# Fitting a nanobody to a DUF1871 family protein

The target is a DUF1871 family protein, or possibly one domain of it. Its binding site combines helical residues with largely nonpolar loops.

Target sequence: MTILEDVNEILFTKWDPIGVRGVAPADEYMSIAVEIIELCGDEADPSQIAKFLAEKRTQDMMIEMDKSTDARAAKEIAAVINARKVQ

Starting nanobody: EVQLAESGGGLVEPGGSLRLSCAASGRTSSILAMGWGRQAPGKQRELVATINLAGTINYVDSVKGRFTISRDNAKNTVYLQMNSLKPEDTAVYYCNALSRKRGGGYERSWGQGTQVTVSS

In silico complex, binder last:
């Protein structure tokens, strides 16, 4: 799987603030995955990713803040991104 | 473009009930969730209740157990049953839809609003 596919999978299965898993295409969050990879540069910072996810949730989607979900997803996304840069 | 039309607001005594309705039209295939928000005088608009495509429902804590959101089988209409109303529920209630934007991203569209007044 590509790094984009990995990040999208985490967004779709572990983050999914709209709750579209099972009813929308599995690539629903691919555009957000692209934004995260562009945001991160050489190394991924979980805190930066968590802030970005919180902004998407509260500002773009106008969904109530959920810091624990955003932080947990951000840690997994950062881990996947940083693991791939070792290659 | 999604258009939203609300109805059902009014004046009711504390402890009373109202049922709000909202019909969506236009680009309804882009809708991912529908719901209700409210704006009390001097306050910011807040989401009150939402229902997504999967049927998952969320409420703000202040209305849990008193308000019920539902969607009809056509998927383009949502309702808000409001029971045990309190003066603190007085607000303009807005229907809303979360939808995909053309070209990517998300947006929430709002109706014109319907006034709910809870007063003795």
């Amino acid at each position: 799987m590509t790094i984009l596919e990995d990040v999208n999978e985490i967004l779709f299965t572990k983050w999914d603030p709209i709750g579209v898993r099972g009813v929308a295409p599995a690539d629903e969050y691919m555009s957000i995955a692209v934004e995260i990879i562009e945001l991160c540069g050489d190394e991924a910072d979980p805190s930066q990713i968590a802030k970005f996810l919180a902004e998407k949730r509260t500002q773009d989607m106008m969904i109530e803040m959920d810091k624990s979900t955003d932080a947990r997803a951000a840690k997994e996304i950062a881990a996947v991104i940083n693991a791939r840069k070792v290659q | 473009e999604v258009q939203l039309a609300e109805s059902g607001g009014g004046l009711v005594e504390p402890g009373g009930s109202l049922r709000l309705s909202c019909a969506a039209s236009g680009r309804t295939s882009s809708i991912l969730a529908m719901g209700w928000g409210r704006q009390a005088p001097g306050k910011q608009r807040e989401l009150v209740a939402t229902i997504n495509l999967a049927g998952t429902i969320n409420y703000v804590d202040s209305v849990k157990g008193r308000f019920t959101i539902s969607r009809d089988n056509a998927k383009n209409t949502v309702y808000l049953q409001m029971n045990s109303l309190k003066p603190e529920d007085t607000a303009v209630y807005y229907c809303n839809a979360l939808s995909r934007k053309r070209g990517g991203g998300y947006e929430r569209s709002w109706g014109q609003g319907t006034q709910v007044t809870v007063s003795s």

Numbering runs sequentially along each chain, without an antibody scheme. All structures and outcomes here are a model's predictions, not laboratory measurements.

Initially, binder L32, L98 and Y106 surround target I18, while binder N52 hydrogen-bonds to the backbone of target I18 and G19. Binder L53 and A54 rest on target V23, binder R100 forms a salt bridge with target E28, and binder R108 and W110 meet target M62.

Every replacement is in the binder. Each mutant is made from and compared with the reference, the best design so far.

## CDR3 and its CDR2 neighbors

What happens when L98I and Y106H are made together in CDR3?

The mutant comes out ahead in the prediction and becomes the reference. I98 keeps target I18 and trades target M61 for I63. The smaller ring of H106 retains target I18, M61 and a hydrogen bond to E28, losing the bond to E28's backbone but gaining Y29.

Elsewhere, binder L32 reaches target E28, and the backbones of binder G105 and R108 bond to target S31 and D60, respectively. The loop may seat better, though neither replacement can be credited alone.

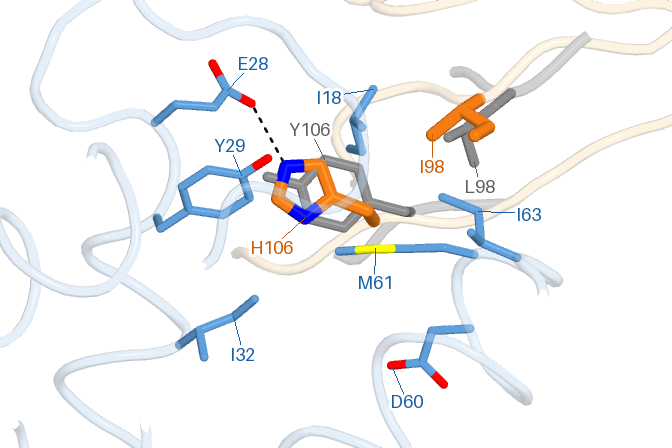
Y106H and L98I, with old side chains in gray, new ones in orange, and target residues including I18, E28, Y29 and I63 in blue. Here and below, any dashes link polar atoms that lie close in one sampled model; the text goes by what most predictions agree on, which may be fewer bonds.

How does L53Q in CDR2 fare alongside I98E in CDR3?

It falls far behind, and the model cannot place the binder reliably. Binder L53 lies against target V23 in the reference, and I98 against target I18 and I63. Polar groups, especially a buried charge, probably suit these greasy surfaces poorly.

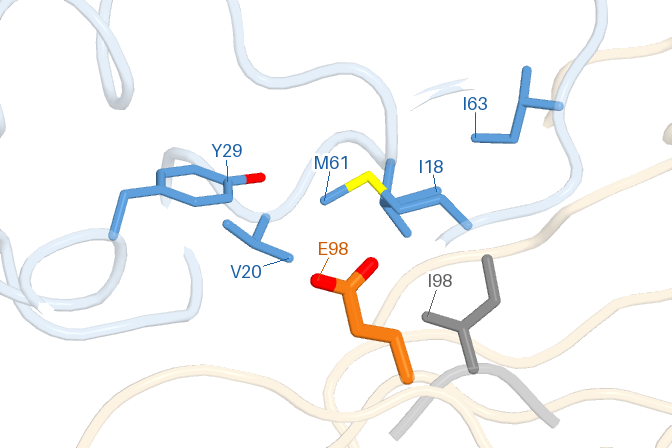
I98E among target I18, M61 and I63.

What does G104K do in CDR3?

By the model, this mutant is far less likely to bind. Binder G104 only grazes target S31, yet with lysine no dependable complex emerges. So slight a contact does not explain the loss.

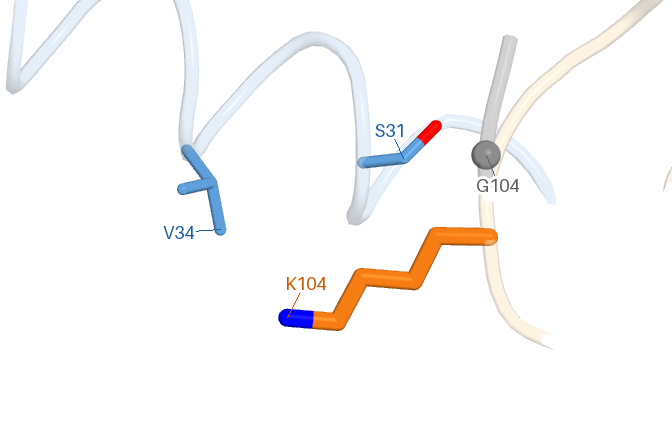
G104K with target S31 and V34.

And what of the uncharged G104Q?

It is far inferior by the score. The light touch on target S31 again gives way to an uncertain placement, so charge alone is an unlikely cause. The loop may need a backbone shape that glycine adopts easily.

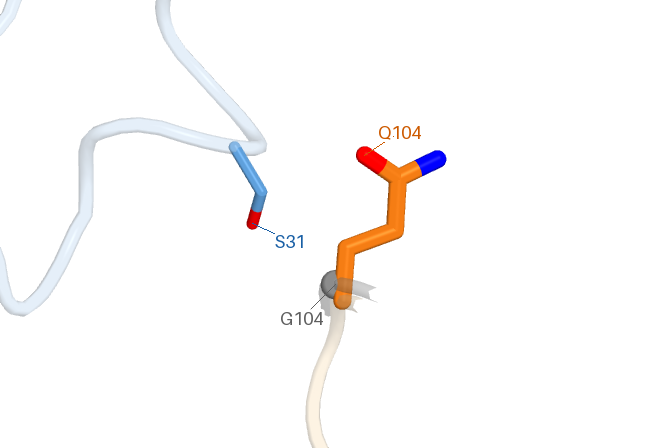
G104Q beside target S31.

What follows from pairing G104S with L53M in CDR2?

Binding is predicted to be much weaker. With no settled arrangement, it is unclear whether the flexible methionine preserves leucine's contact with target V23. Even serine may disturb the CDR3 loop, but the two effects cannot be separated.

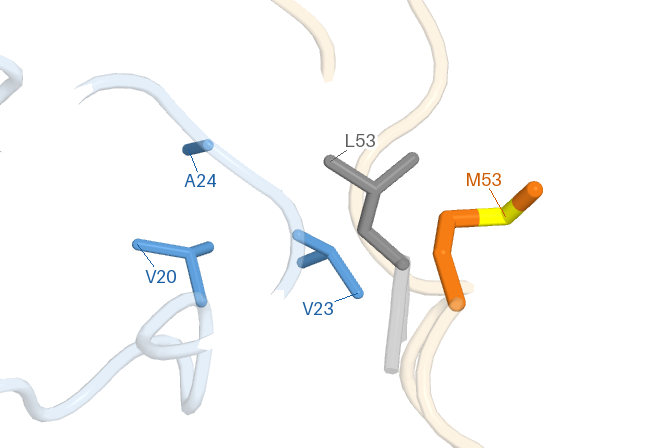
L53M near target V20, V23 and A24.

## Around the target's I18 loop

How do L32W in CDR1 and N52H in CDR2 affect the design?

They put it far behind in the prediction, without a trustworthy pose. In the reference, binder L32 fits against target I18, V20 and E28, and binder N52 bonds to the target backbone. Either new ring could crowd this region.

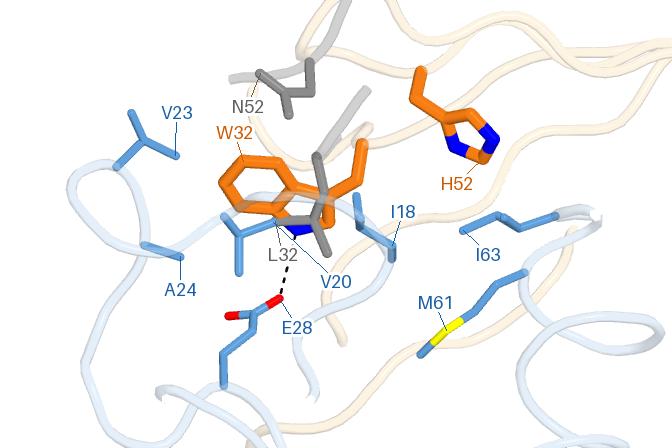
L32W and N52H with target I18, V20, V23 and E28.

What if N52H comes with E107T in CDR3?

This mutant is also far inferior by the score, and its position on the target is unresolved. Binder E107 only brushes target D60, so suspicion falls on losing asparagine's bonds to target I18 and G19, although N52H is not isolated here.

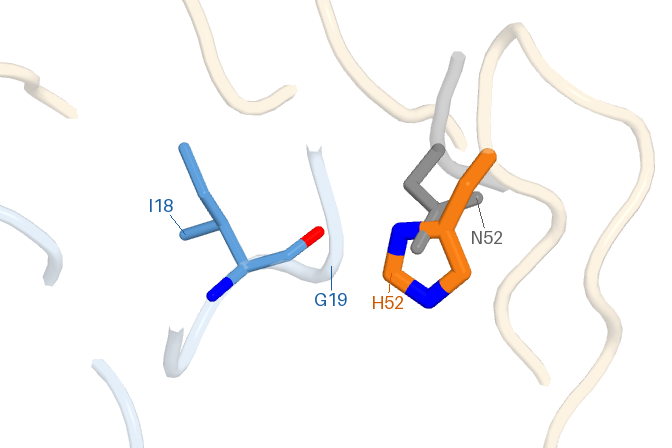
N52H beside target I18 and G19.

What is the effect of A33L in CDR1?

The mutant is predicted to bind more tightly and becomes the reference. Alanine scarcely reaches target I18, whereas leucine packs against it. The longer nonpolar side chain plausibly fills spare room and buries more of that isoleucine.

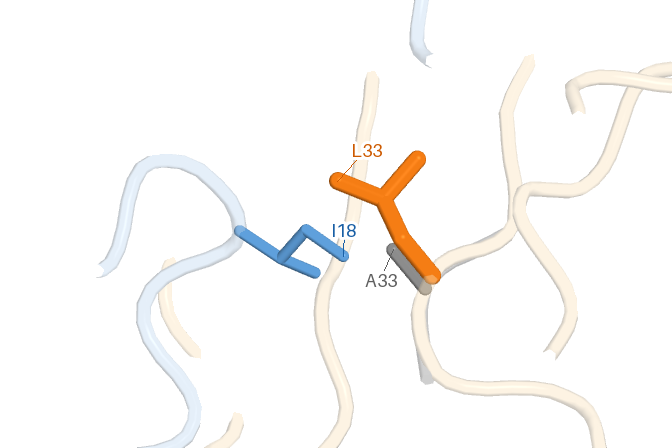
A33L next to target I18.

How does CDR3 respond to I98P?

The design becomes far less likely to bind, by the model, which finds no convincing complex. Binder I98 now touches target I18, M61 and I63 in the reference. Proline has less reach and no backbone NH, so it may both undo this packing and distort the base of the loop.

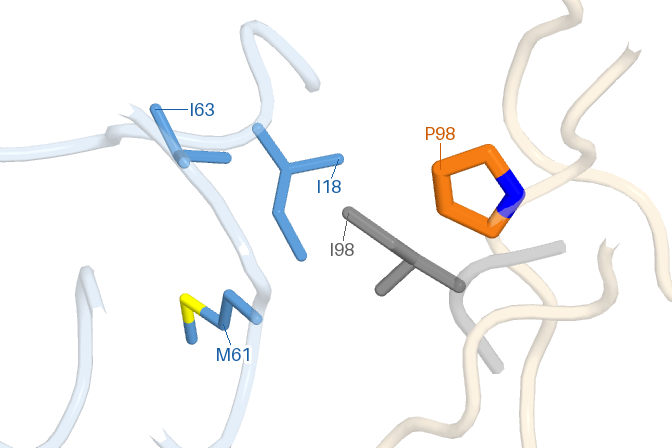
I98P with target I18, M61 and I63.

Where does L53M in CDR2, combined with R108Y in CDR3, leave the design?

It ends up far behind in the prediction, with no reliable docking. In the reference, binder L53 covers target V23 and A24, while binder R108 bonds to the backbone of target D60, M61 and M62 and lies along both methionines. Tyrosine probably cannot reproduce arginine's hydrogen bonding, though L53M may contribute.

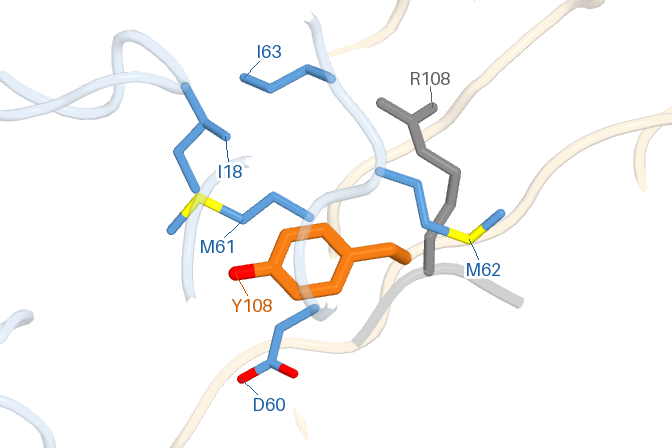
R108Y near target D60, M61 and M62.

What does N52M do on its own in CDR2?

Much weaker binding is predicted, and the pose becomes uncertain. Methionine lacks the amide that lets asparagine hydrogen-bond to the backbone of target I18 and G19. Together with the histidine mutants, this suggests a need for a compact, precisely placed polar group.

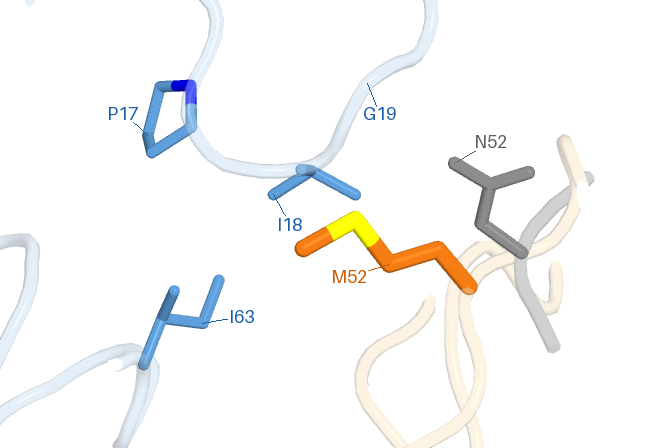
N52M with target P17, I18 and G19.

## CDR3 beside the target's helices

What results from G105R together with E107A?

The mutant is superior by the score and becomes the reference. Binder G105's backbone bond to target S31 disappears, and R105 only skims target D60, as position 107 does before and after. These contacts do not explain the gain. Adding a positive charge and removing a negative one near acidic D60 may help, but neither replacement is tested alone.

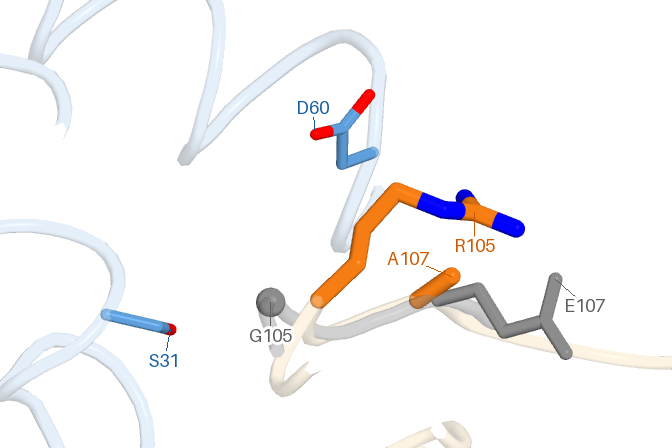
G105R and E107A with target S31 and D60.

How does G104S perform with A107D?

The pair comes out far behind in the prediction. Marginal contacts with target S31 and D60 give way to an unresolved complex. Aspartate could repel D60, although earlier references tolerate glutamate here, and losing glycine 104 may be enough in itself.

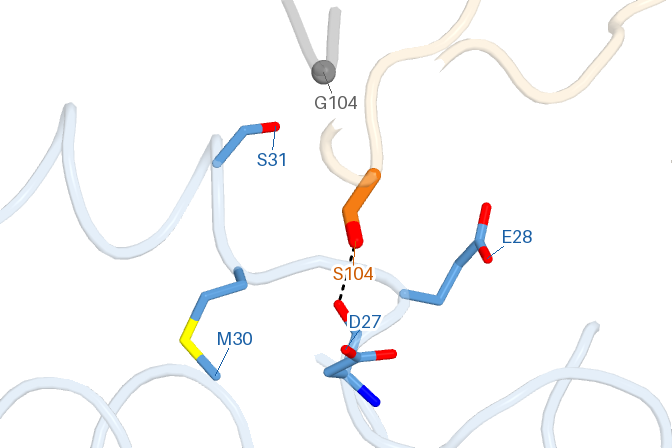
G104S near target D27, E28, M30 and S31.

## The surface spanning target I18, V23 and E28

What happens with L32F and L33Q in CDR1?

By the model, binding is far less likely. F32 keeps leucine's partners, target I18, V20 and E28, but Q33 loses I18 and finds no lasting substitute. Binder N52 also loses its bonds to the target backbone and binder L53 leaves target A24, while binder A107 gains packing on target D60. The CDR1 changes appear to unseat neighboring CDR2.

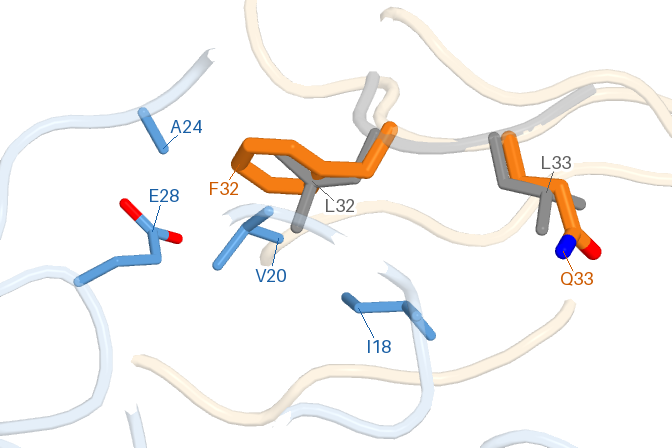
L32F and L33Q with target I18, V20, A24 and E28.

What does H106Y, a return to the starting CDR3 residue, do now?

It is far inferior by the score, leaving no credible pose. Histidine sits among target I18, Y29 and M61 and bonds to E28. Tyrosine does dock in the starting design, so its larger ring may be a poor fit specifically alongside the replacements since adopted.

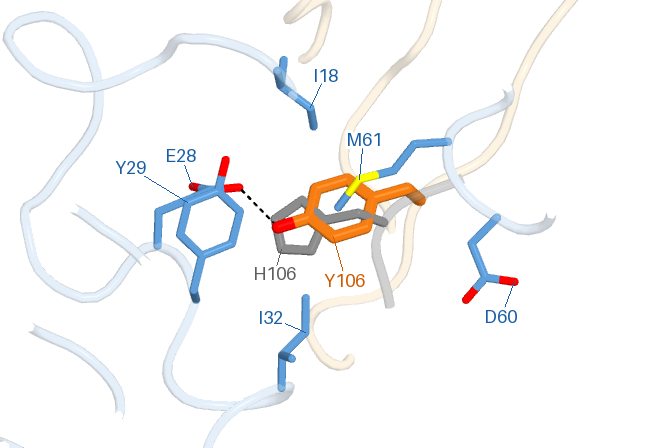
H106Y among target I18, E28, Y29 and M61.

How does A54F in CDR2 compare with the reference?

It is predicted to bind much more weakly and cannot be placed with confidence. Alanine's methyl group rests on target V23. Phenylalanine is also nonpolar, so size is the likelier problem.

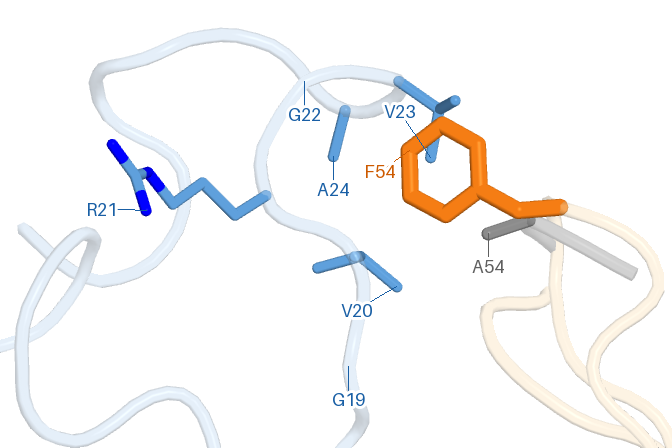
A54F, laid onto the earlier design's pose, with target G19 through A24.

What does L32W do alone in CDR1?

It drops the design far behind in the prediction. Leucine's fit against target I18, V20 and E28 gives way to an undefined interface. Tryptophan is probably too bulky, and it does harm even without N52H.

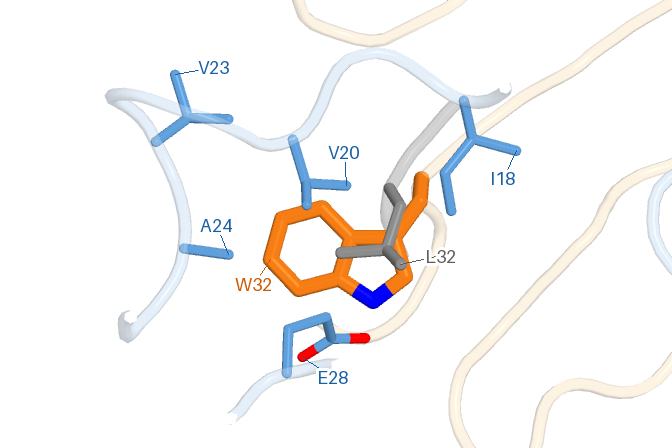
L32W near target I18, V20 and E28.

What about L32Y in CDR1 with H106M in CDR3?

The model rates this mutant far less likely to bind and settles on no clear arrangement. Tyrosine may crowd leucine's place by target I18 and V20, while methionine lacks histidine's ability to donate a hydrogen bond to target E28. Either could be responsible.

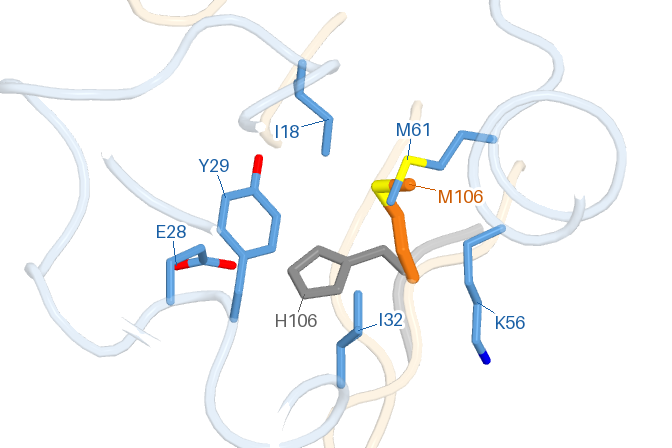
H106M, laid onto the earlier design's pose, with target I18, E28, Y29 and M61.

## The whole interface

The best design carries A33L, L98I, G105R, Y106H and E107A. It comes out far ahead of the start, with a confidently predicted interface.

Final sequence: EVQLAESGGGLVEPGGSLRLSCAASGRTSSILLMGWGRQAPGKQRELVATINLAGTINYVDSVKGRFTISRDNAKNTVYLQMNSLKPEDTAVYYCNAISRKRGGRHARSWGQGTQVTVSS

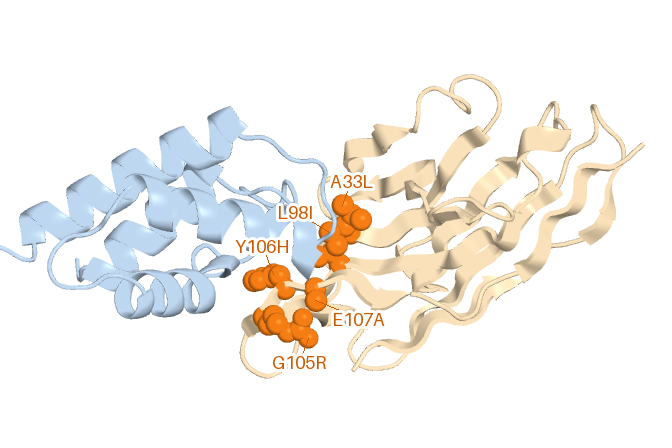
The final complex, with the target pale blue, the binder pale orange and side chains that differ from the start as orange spheres.

The predictions favor enclosing target I18 with medium-sized aliphatic side chains at binder L32, L33 and I98. Binder L53 and a small A54 cover target V23, and binder framework residue W110 lies against target M62.

Around this nonpolar core, they favor specific polar partners: binder N52 for the backbone of target I18 and G19, binder R100 and H106 for target E28, and binder R108 for the backbone of target D60 through M62. They also favor keeping binder G104 and, as a pair, R105 and A107.

The changes to avoid in the binder are large rings at 32 or 54, methionine at 52, proline at 98, a side chain at 104 and a return to tyrosine at 106. Polar replacements at 33, 53 and 98 also look unfavorable, though that evidence comes only from paired changes.